User: How does a binder grip outer membrane protein W from Gammaproteobacteria, where the site mixes greasy side chains with strands whose backbones need hydrogen-bond partners?

Target: MLKNNTQLGLTFGYMVTDNIGVELLAATPFRHKVTLAGQDIATVHQLPPTLMAQYYFGDKQDKLRPYLGVGVNYTTFFDEKFNDYGKSAGLSNLDLKDSWGVAAQAGMDYNLDEHWMLNMSVWWMNIETKTRFDVAGGPSQSIDTRLDPFVFMFGAGYRF

Starting 88-residue minibinder: DGHIRAGPPPPGGPPPFFDLEMNILSALTFVRLREAKRNGEDLEEVKREIIRELIPIMRQYLREAPPYMHARIVREFTELIEEVRAVQ

This is the structural model for those sequences.
Amino acid sequence: MLKNNTQLGLTFGYMVTDNIGVELLAATPFRHKVTLAGQDIATVHQLPPTLMAQYYFGDKQDKLRPYLGVGVNYTTFFDEKFNDYGKSAGLSNLDLKDSWGVAAQAGMDYNLDEHWMLNMSVWWMNIETKTRFDVAGGPSQSIDTRLDPFVFMFGAGYRF
Amino acid sequence: DGHIRAGPPPPGGPPPFFDLEMNILSALTFVRLREAKRNGEDLEEVKREIIRELIPIMRQYLREAPPYMHARIVREFTELIEEVRAVQ
């Protein structure tokens, strides 16, 4: 599974107090397809590290610990390119600029024991990028692209 | 206390590059219209052909996108069609 096409959500967290934490999202790069009329014309890779400040409700010994968070997203894009179909249509020089934005999250930990937990969360990230490309027979293009994803995550965690 | 969490990201959501895809479609459309004018083609017939091609593309987006995107998809395609009609 992890050998061929690994997409893994990984976060690192630290509790500053019993109720206040910080969390860094360090997911593996996301690979996106850009399509025209259902046909793939480009690929873009995206790495959106996100740093959150969180408030955890309840007590640290509670079985269920919901939390809310706000933070900052930084997104970088790489390996953006048109495929052969896109190039045959006259498209070239795809470039997406880095983005800074705000982020919000809601989640909960289900504590299995003092070390292990299950976690689920939803994240919203403001991601806007200036996108550029060239068209044969036309002017170079520049457009603001708004992604603003909702990301649903679930997994396991270890508290140390 | 520190902690580490890991899990697979959820499967995909709405088309993340809709704005870029619409801009690409628009750019290609206006290149074609400029070529039609340069070549002395019947511009009104080329417009009709372009609009006829845009409708199934819009339908494809509507089939694939979640319902909350549908108004935006219709709006963007309507705006493009009106821009095509306005070319002189």

Advisor: It pairs a strand with the target's strands and lays a helix across hydrophobic side chains. All structures and binding effects here are computed estimates that await experimental confirmation. Mutated residues belong to the binder, and their contact partners to the target.

User: The first trial is P10M with I57Q. P10 rests on F152, and I57 on A37. Does affinity improve?

Advisor: Yes, predicted affinity improves, making this the incumbent. Q57 still meets A37, while M10 and binder G12 gain backbone hydrogen bonds to F152 and F150. Replacing proline frees a backbone NH, which may help, though neither mutation is tested alone.

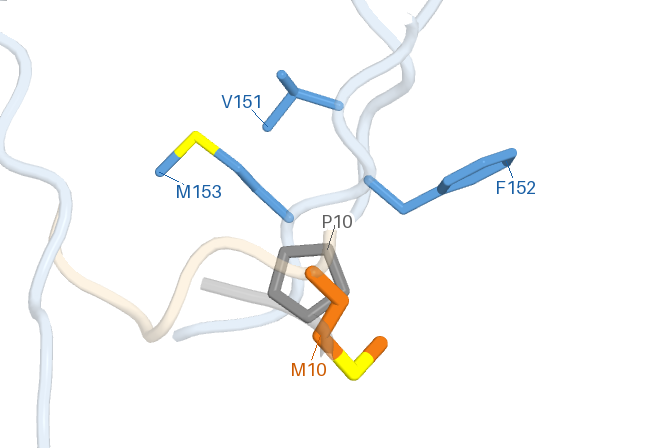
P10M near target F152, with the old side chain gray, the new one orange and target residues blue. In every panel, a dashed line is a polar contact in that particular model; only those that persist from model to model count as bonds in the text.

User: R5 forms salt bridges with E23 and D109, and P8 grazes F154. Is R5L with P8W bad news?

Advisor: Neither good nor bad, as modelled. L5 loses the salt bridges but keeps its backbone bond to T11, and W8 bonds to F154's backbone. Loss and gain may cancel.

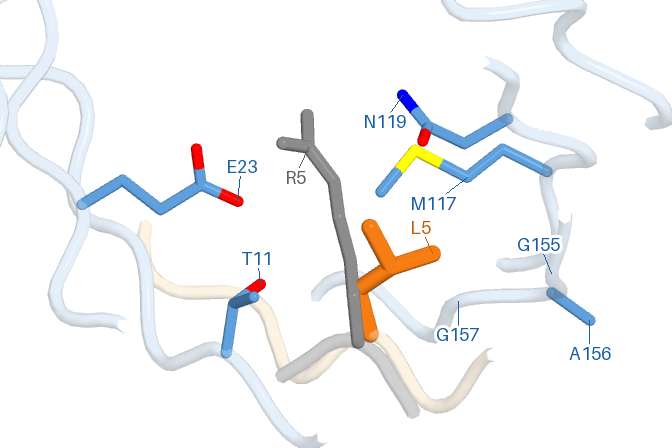
R5L with target T11, E23 and N119.

User: R5 pairs with T11, and E21 hydrogen-bonds to T35. R5P with E21Y: keep or toss?

Advisor: Toss; predicted binding worsens sharply, and no reliable pose emerges. Proline could disrupt strand pairing, but Y21 may also contribute.

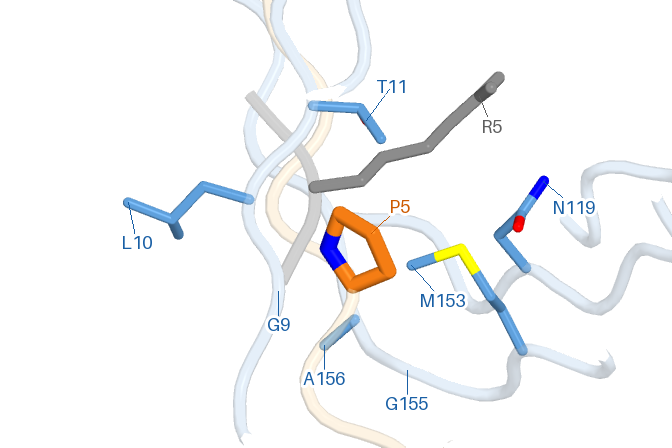
R5P with target G9, L10 and T11.

User: P16 touches L147, and I24 nestles among I41, F82, L91 and F133. Would P16K with I24M be worth keeping?

Advisor: Not especially; computed binding barely changes. K16 meets H32, and M24 meets V34, F82 and F133, apparently an adequate hydrophobic substitute.

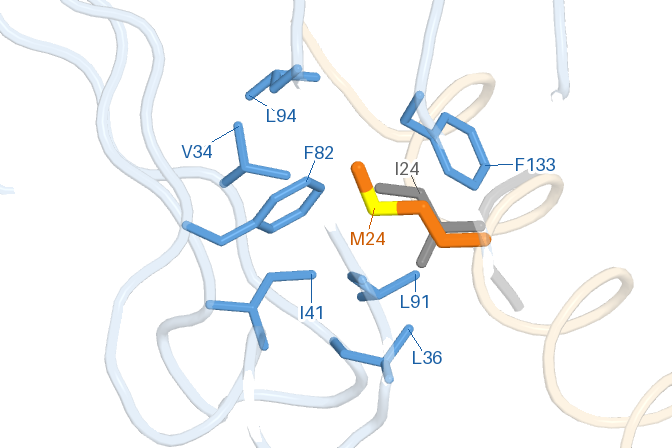
I24M with target V34, F82 and F133.

User: N23, on the first helix, lies against F133 and I143. Does N23R improve affinity?

Advisor: Yes, predicted affinity rises, and it joins the incumbent. R23 keeps both contacts, reaches Q141 and hydrogen-bonds to S142's backbone. Its long chain and polar tip probably suit this mixed surface.

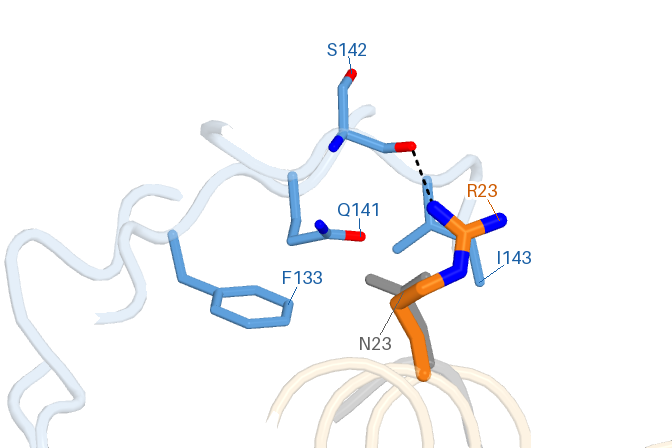
N23R with target F133, Q141, S142 and I143.

User: I4 touches F12 and F160, and M10 touches F152. Is I4F with M10F bad news?

Advisor: No, the prediction is neutral. The rings add contacts with Y158 and F154 respectively, without evident benefit.

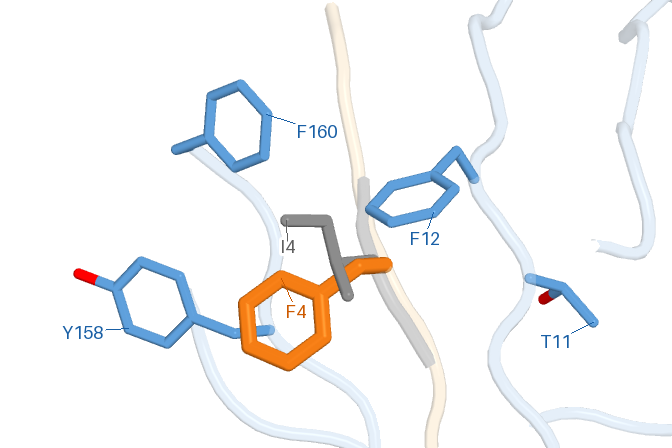
I4F with target F12, Y158 and F160.

User: A6 pairs with A156, and P8 brushes F154. A6L with P8M: keep or toss?

Advisor: Either; modelled binding is essentially unaffected, so the incumbent stays. L6 reaches L8 and M8 bonds to F154's backbone, but binder M10 stops packing against F152, possibly offsetting them.

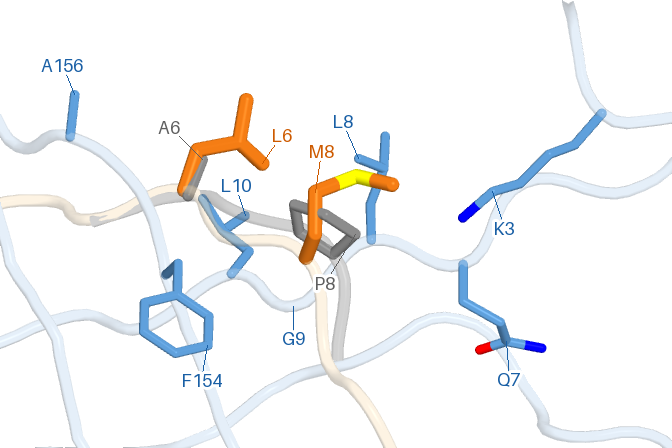
A6L and P8M with target L8, F154 and A156.

User: P9 touches Q7, L8 and F30, and I24 fills its hydrophobic pocket. Would P9V with I24Q be worth adopting?

Advisor: No, predicted binding declines steeply. V9 gains a backbone bond to Q7, while Q24 retains only F82 and F133. Burying a polar amide where methionine is tolerated could be costly, though V9 may share responsibility.

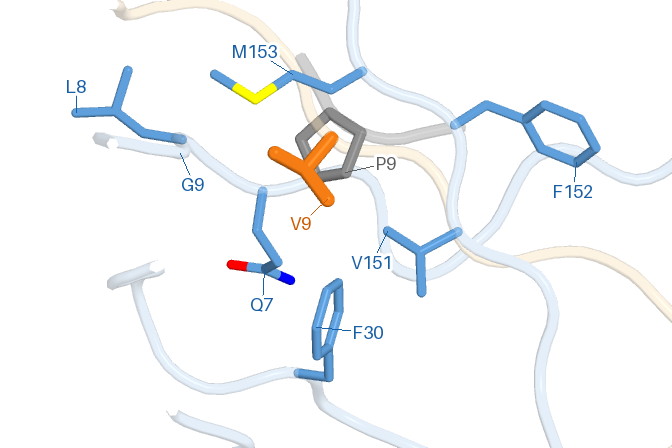
P9V with target Q7, G9 and F30.

User: E21 holds V34 and T35, and V31 touches V135 and G137. Does E21P with V31Y improve affinity?

Advisor: No, computed affinity drops heavily. P21 loses the T35 hydrogen bonds and may distort the helix. Y31, against V135 and A136, may be too bulky.

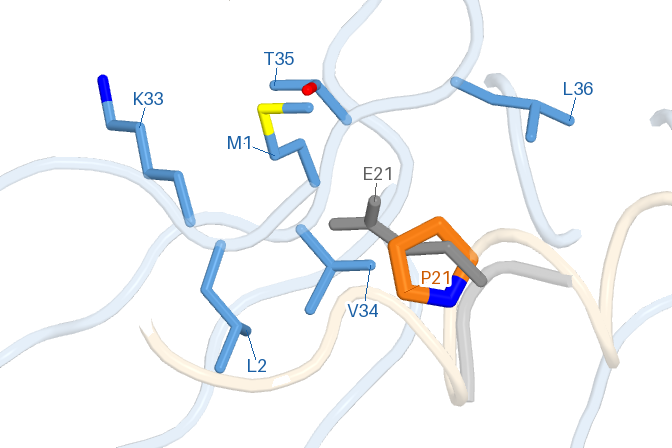
E21P with target M1, V34 and T35.

User: L28 touches A89 and L91, and binder Q60 touches A37. Is L28V with Q60E bad news?

Advisor: Yes, bad news in the prediction. The shorter V28 misses A89, and E60 has no stable partner. Either loss could matter.

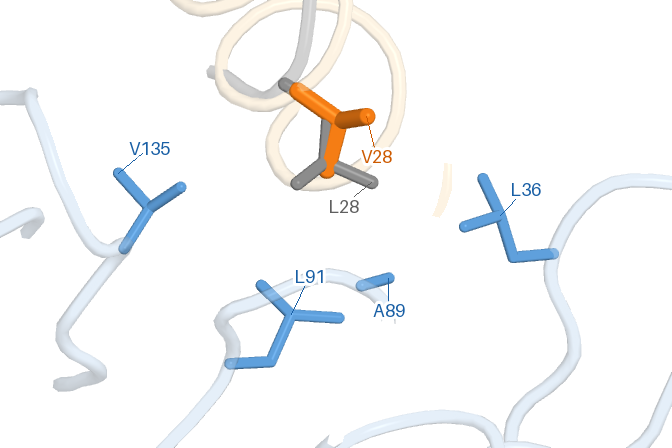
L28V with target A89 and L91.

User: E21 bonds to T35, and R23 to S142. E21Y with R23G: keep or toss?

Advisor: Toss; modelled binding is far worse. Y21 leans on T35 and L36 without hydrogen bonding, and G23 scarcely reaches F133 or I143. Glycine may also loosen the helix.

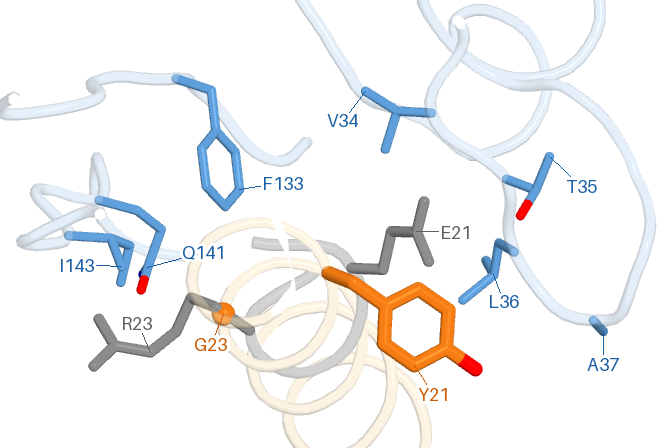
E21Y and R23G with target T35, L36, F133 and I143.

User: F17 sits among H32, V34, V44, L96, T145 and L147. Would F17L be worth keeping?

Advisor: No, predicted binding declines. L17 touches only H32, suggesting that leucine is too small for this pocket.

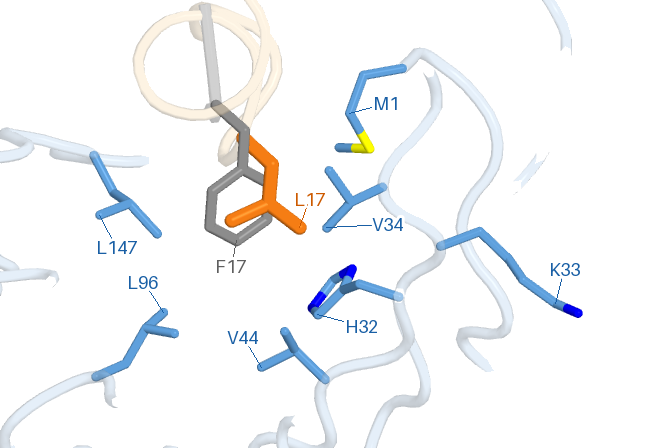
F17L with target H32, V34, V44 and L96.

User: G12 pairs with F150, and A27 faces F133, V135 and Q141. Does G12H with A27I improve affinity?

Advisor: No, computed affinity drops. Both keep their partners and H12 adds F152, but binder R23, L28 and V31 lose packing contacts. The larger I27 may prop the helix away, though H12's role is unresolved.

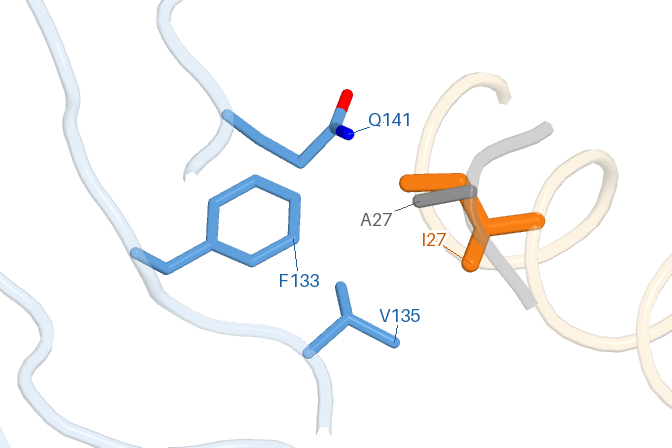
A27I with target F133, V135 and Q141.

User: V31 rests on V135 and G137. Is V31N bad news?

Advisor: Neither good nor bad, by prediction. N31 keeps V135 and hydrogen-bonds to A136's backbone, perhaps compensating for lost packing.

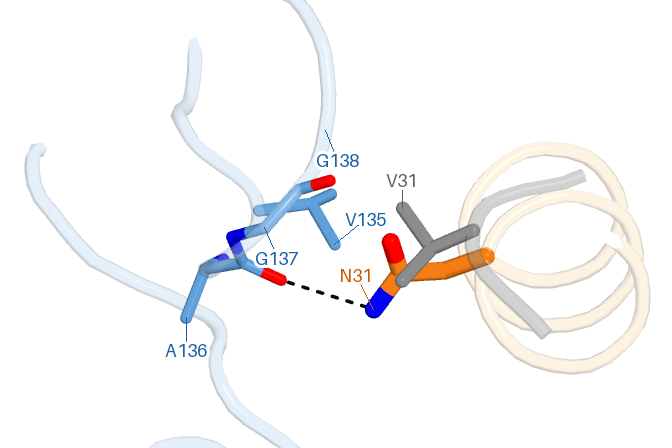
V31N with target V135, A136 and G137.

User: P11 only skims F150 and V151, and F17 occupies the pocket beside H32. P11E with F17W: keep or toss?

Advisor: Keep; predicted binding improves, and both enter the incumbent. E11 pairs with K3's backbone, hydrogen-bonds to N5 and H32, and touches F30 and P149. W17 retains the pocket contacts and adds a hydrogen bond to H32. Either or both could explain the gain.

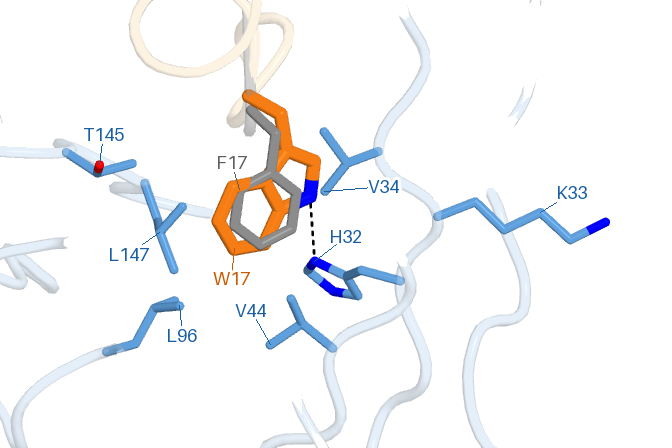
F17W with target H32, V34, V44 and L147.

User: V31 still meets V135 and G137. Would V31I be worth adopting?

Advisor: No, modelled binding declines. I31 keeps V135, but binder I24, A27 and Y61 lose contacts. Since the similarly sized asparagine is tolerated, isoleucine's longer branched shape may be shifting the helix.

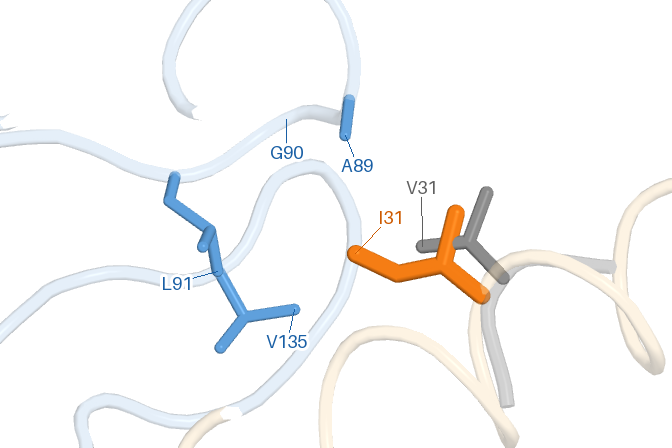
V31I with target L91 and V135, the old binder laid onto the new pose.

User: E21 grips V34 and T35, and L28 touches A89 and L91. Does E21F with L28M improve affinity?

Advisor: No, predicted affinity falls sharply. F21 touches only L36, M28 misses A89, and binder Y61 loses its bond to T35. Losing the hold on T35 plausibly contributes.

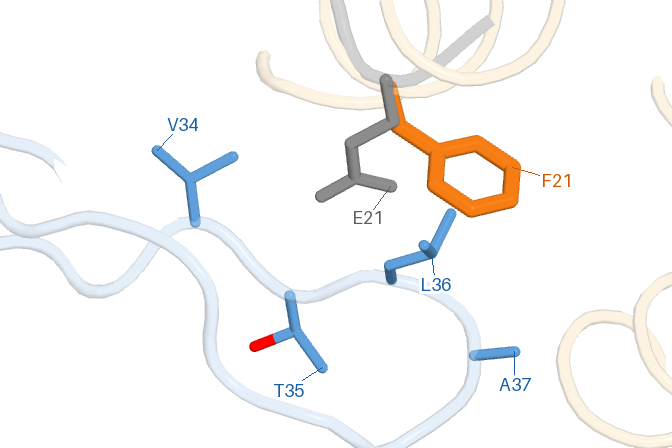
E21F with target V34, T35 and L36.

User: I4 lies against F12 and F160. Is I4F alone bad news?

Advisor: No, computed binding holds steady, and the incumbent stays. F4 trades packing on F160 for Y158 and keeps its backbone pairing, apparently an even exchange.

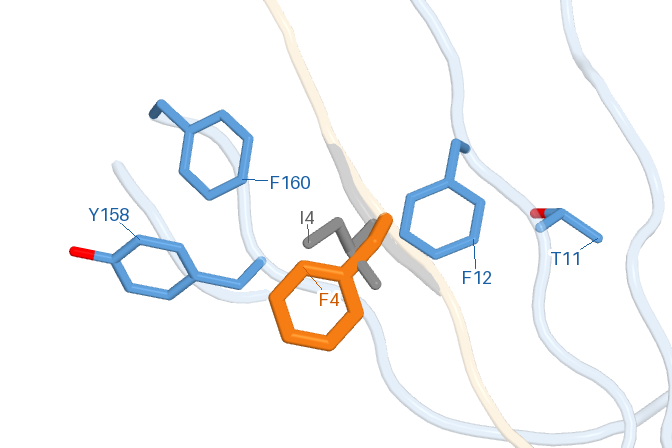
I4F with target F12, Y158 and F160.

User: Which design comes out best?

Advisor: The incumbent carries P10M, P11E, F17W, N23R and I57Q. It is predicted to bind far better than the start, with a confidently modelled interface.

Final sequence: DGHIRAGPPMEGGPPPWFDLEMRILSALTFVRLREAKRNGEDLEEVKREIIRELIPQMRQYLREAPPYMHARIVREFTELIEEVRAVQ

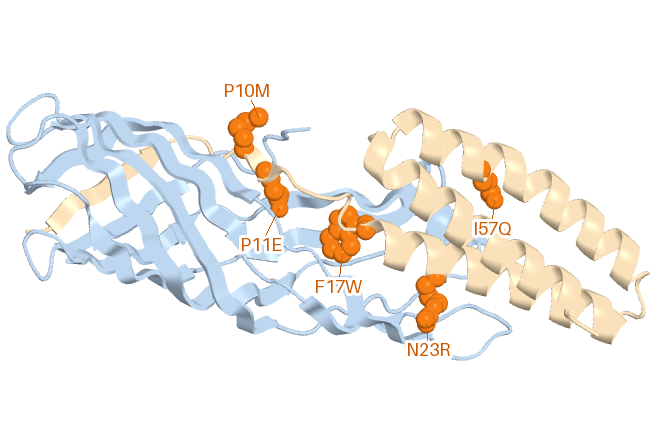
The final complex, with the target pale blue, the binder pale orange and side chains that differ from the start as orange spheres.

User: What does this target want from a binder?

Advisor: The predictions favor backbone pairing through binder positions 1–7 and 10–12, with non-proline residues at 10 and 11, although those changes are never isolated. Position 4 accepts either isoleucine or phenylalanine.

Along the helix, they favor a large aromatic at 17 for the pocket by target V44 and L96, arginine at 23 to reach target S142, and a hydrophobic residue at 24 against target F82 and F133. Position 31 suits valine or asparagine.

Paired trials more tentatively support glutamate at 21 beside target T35, alanine at 27 and leucine at 28. Every replacement of E21 accompanies a large predicted loss, always alongside another mutation. The predictions argue against leucine at 17 and isoleucine at 31 and, less certainly, against proline at 5, glycine at 23 and a polar side chain at 24.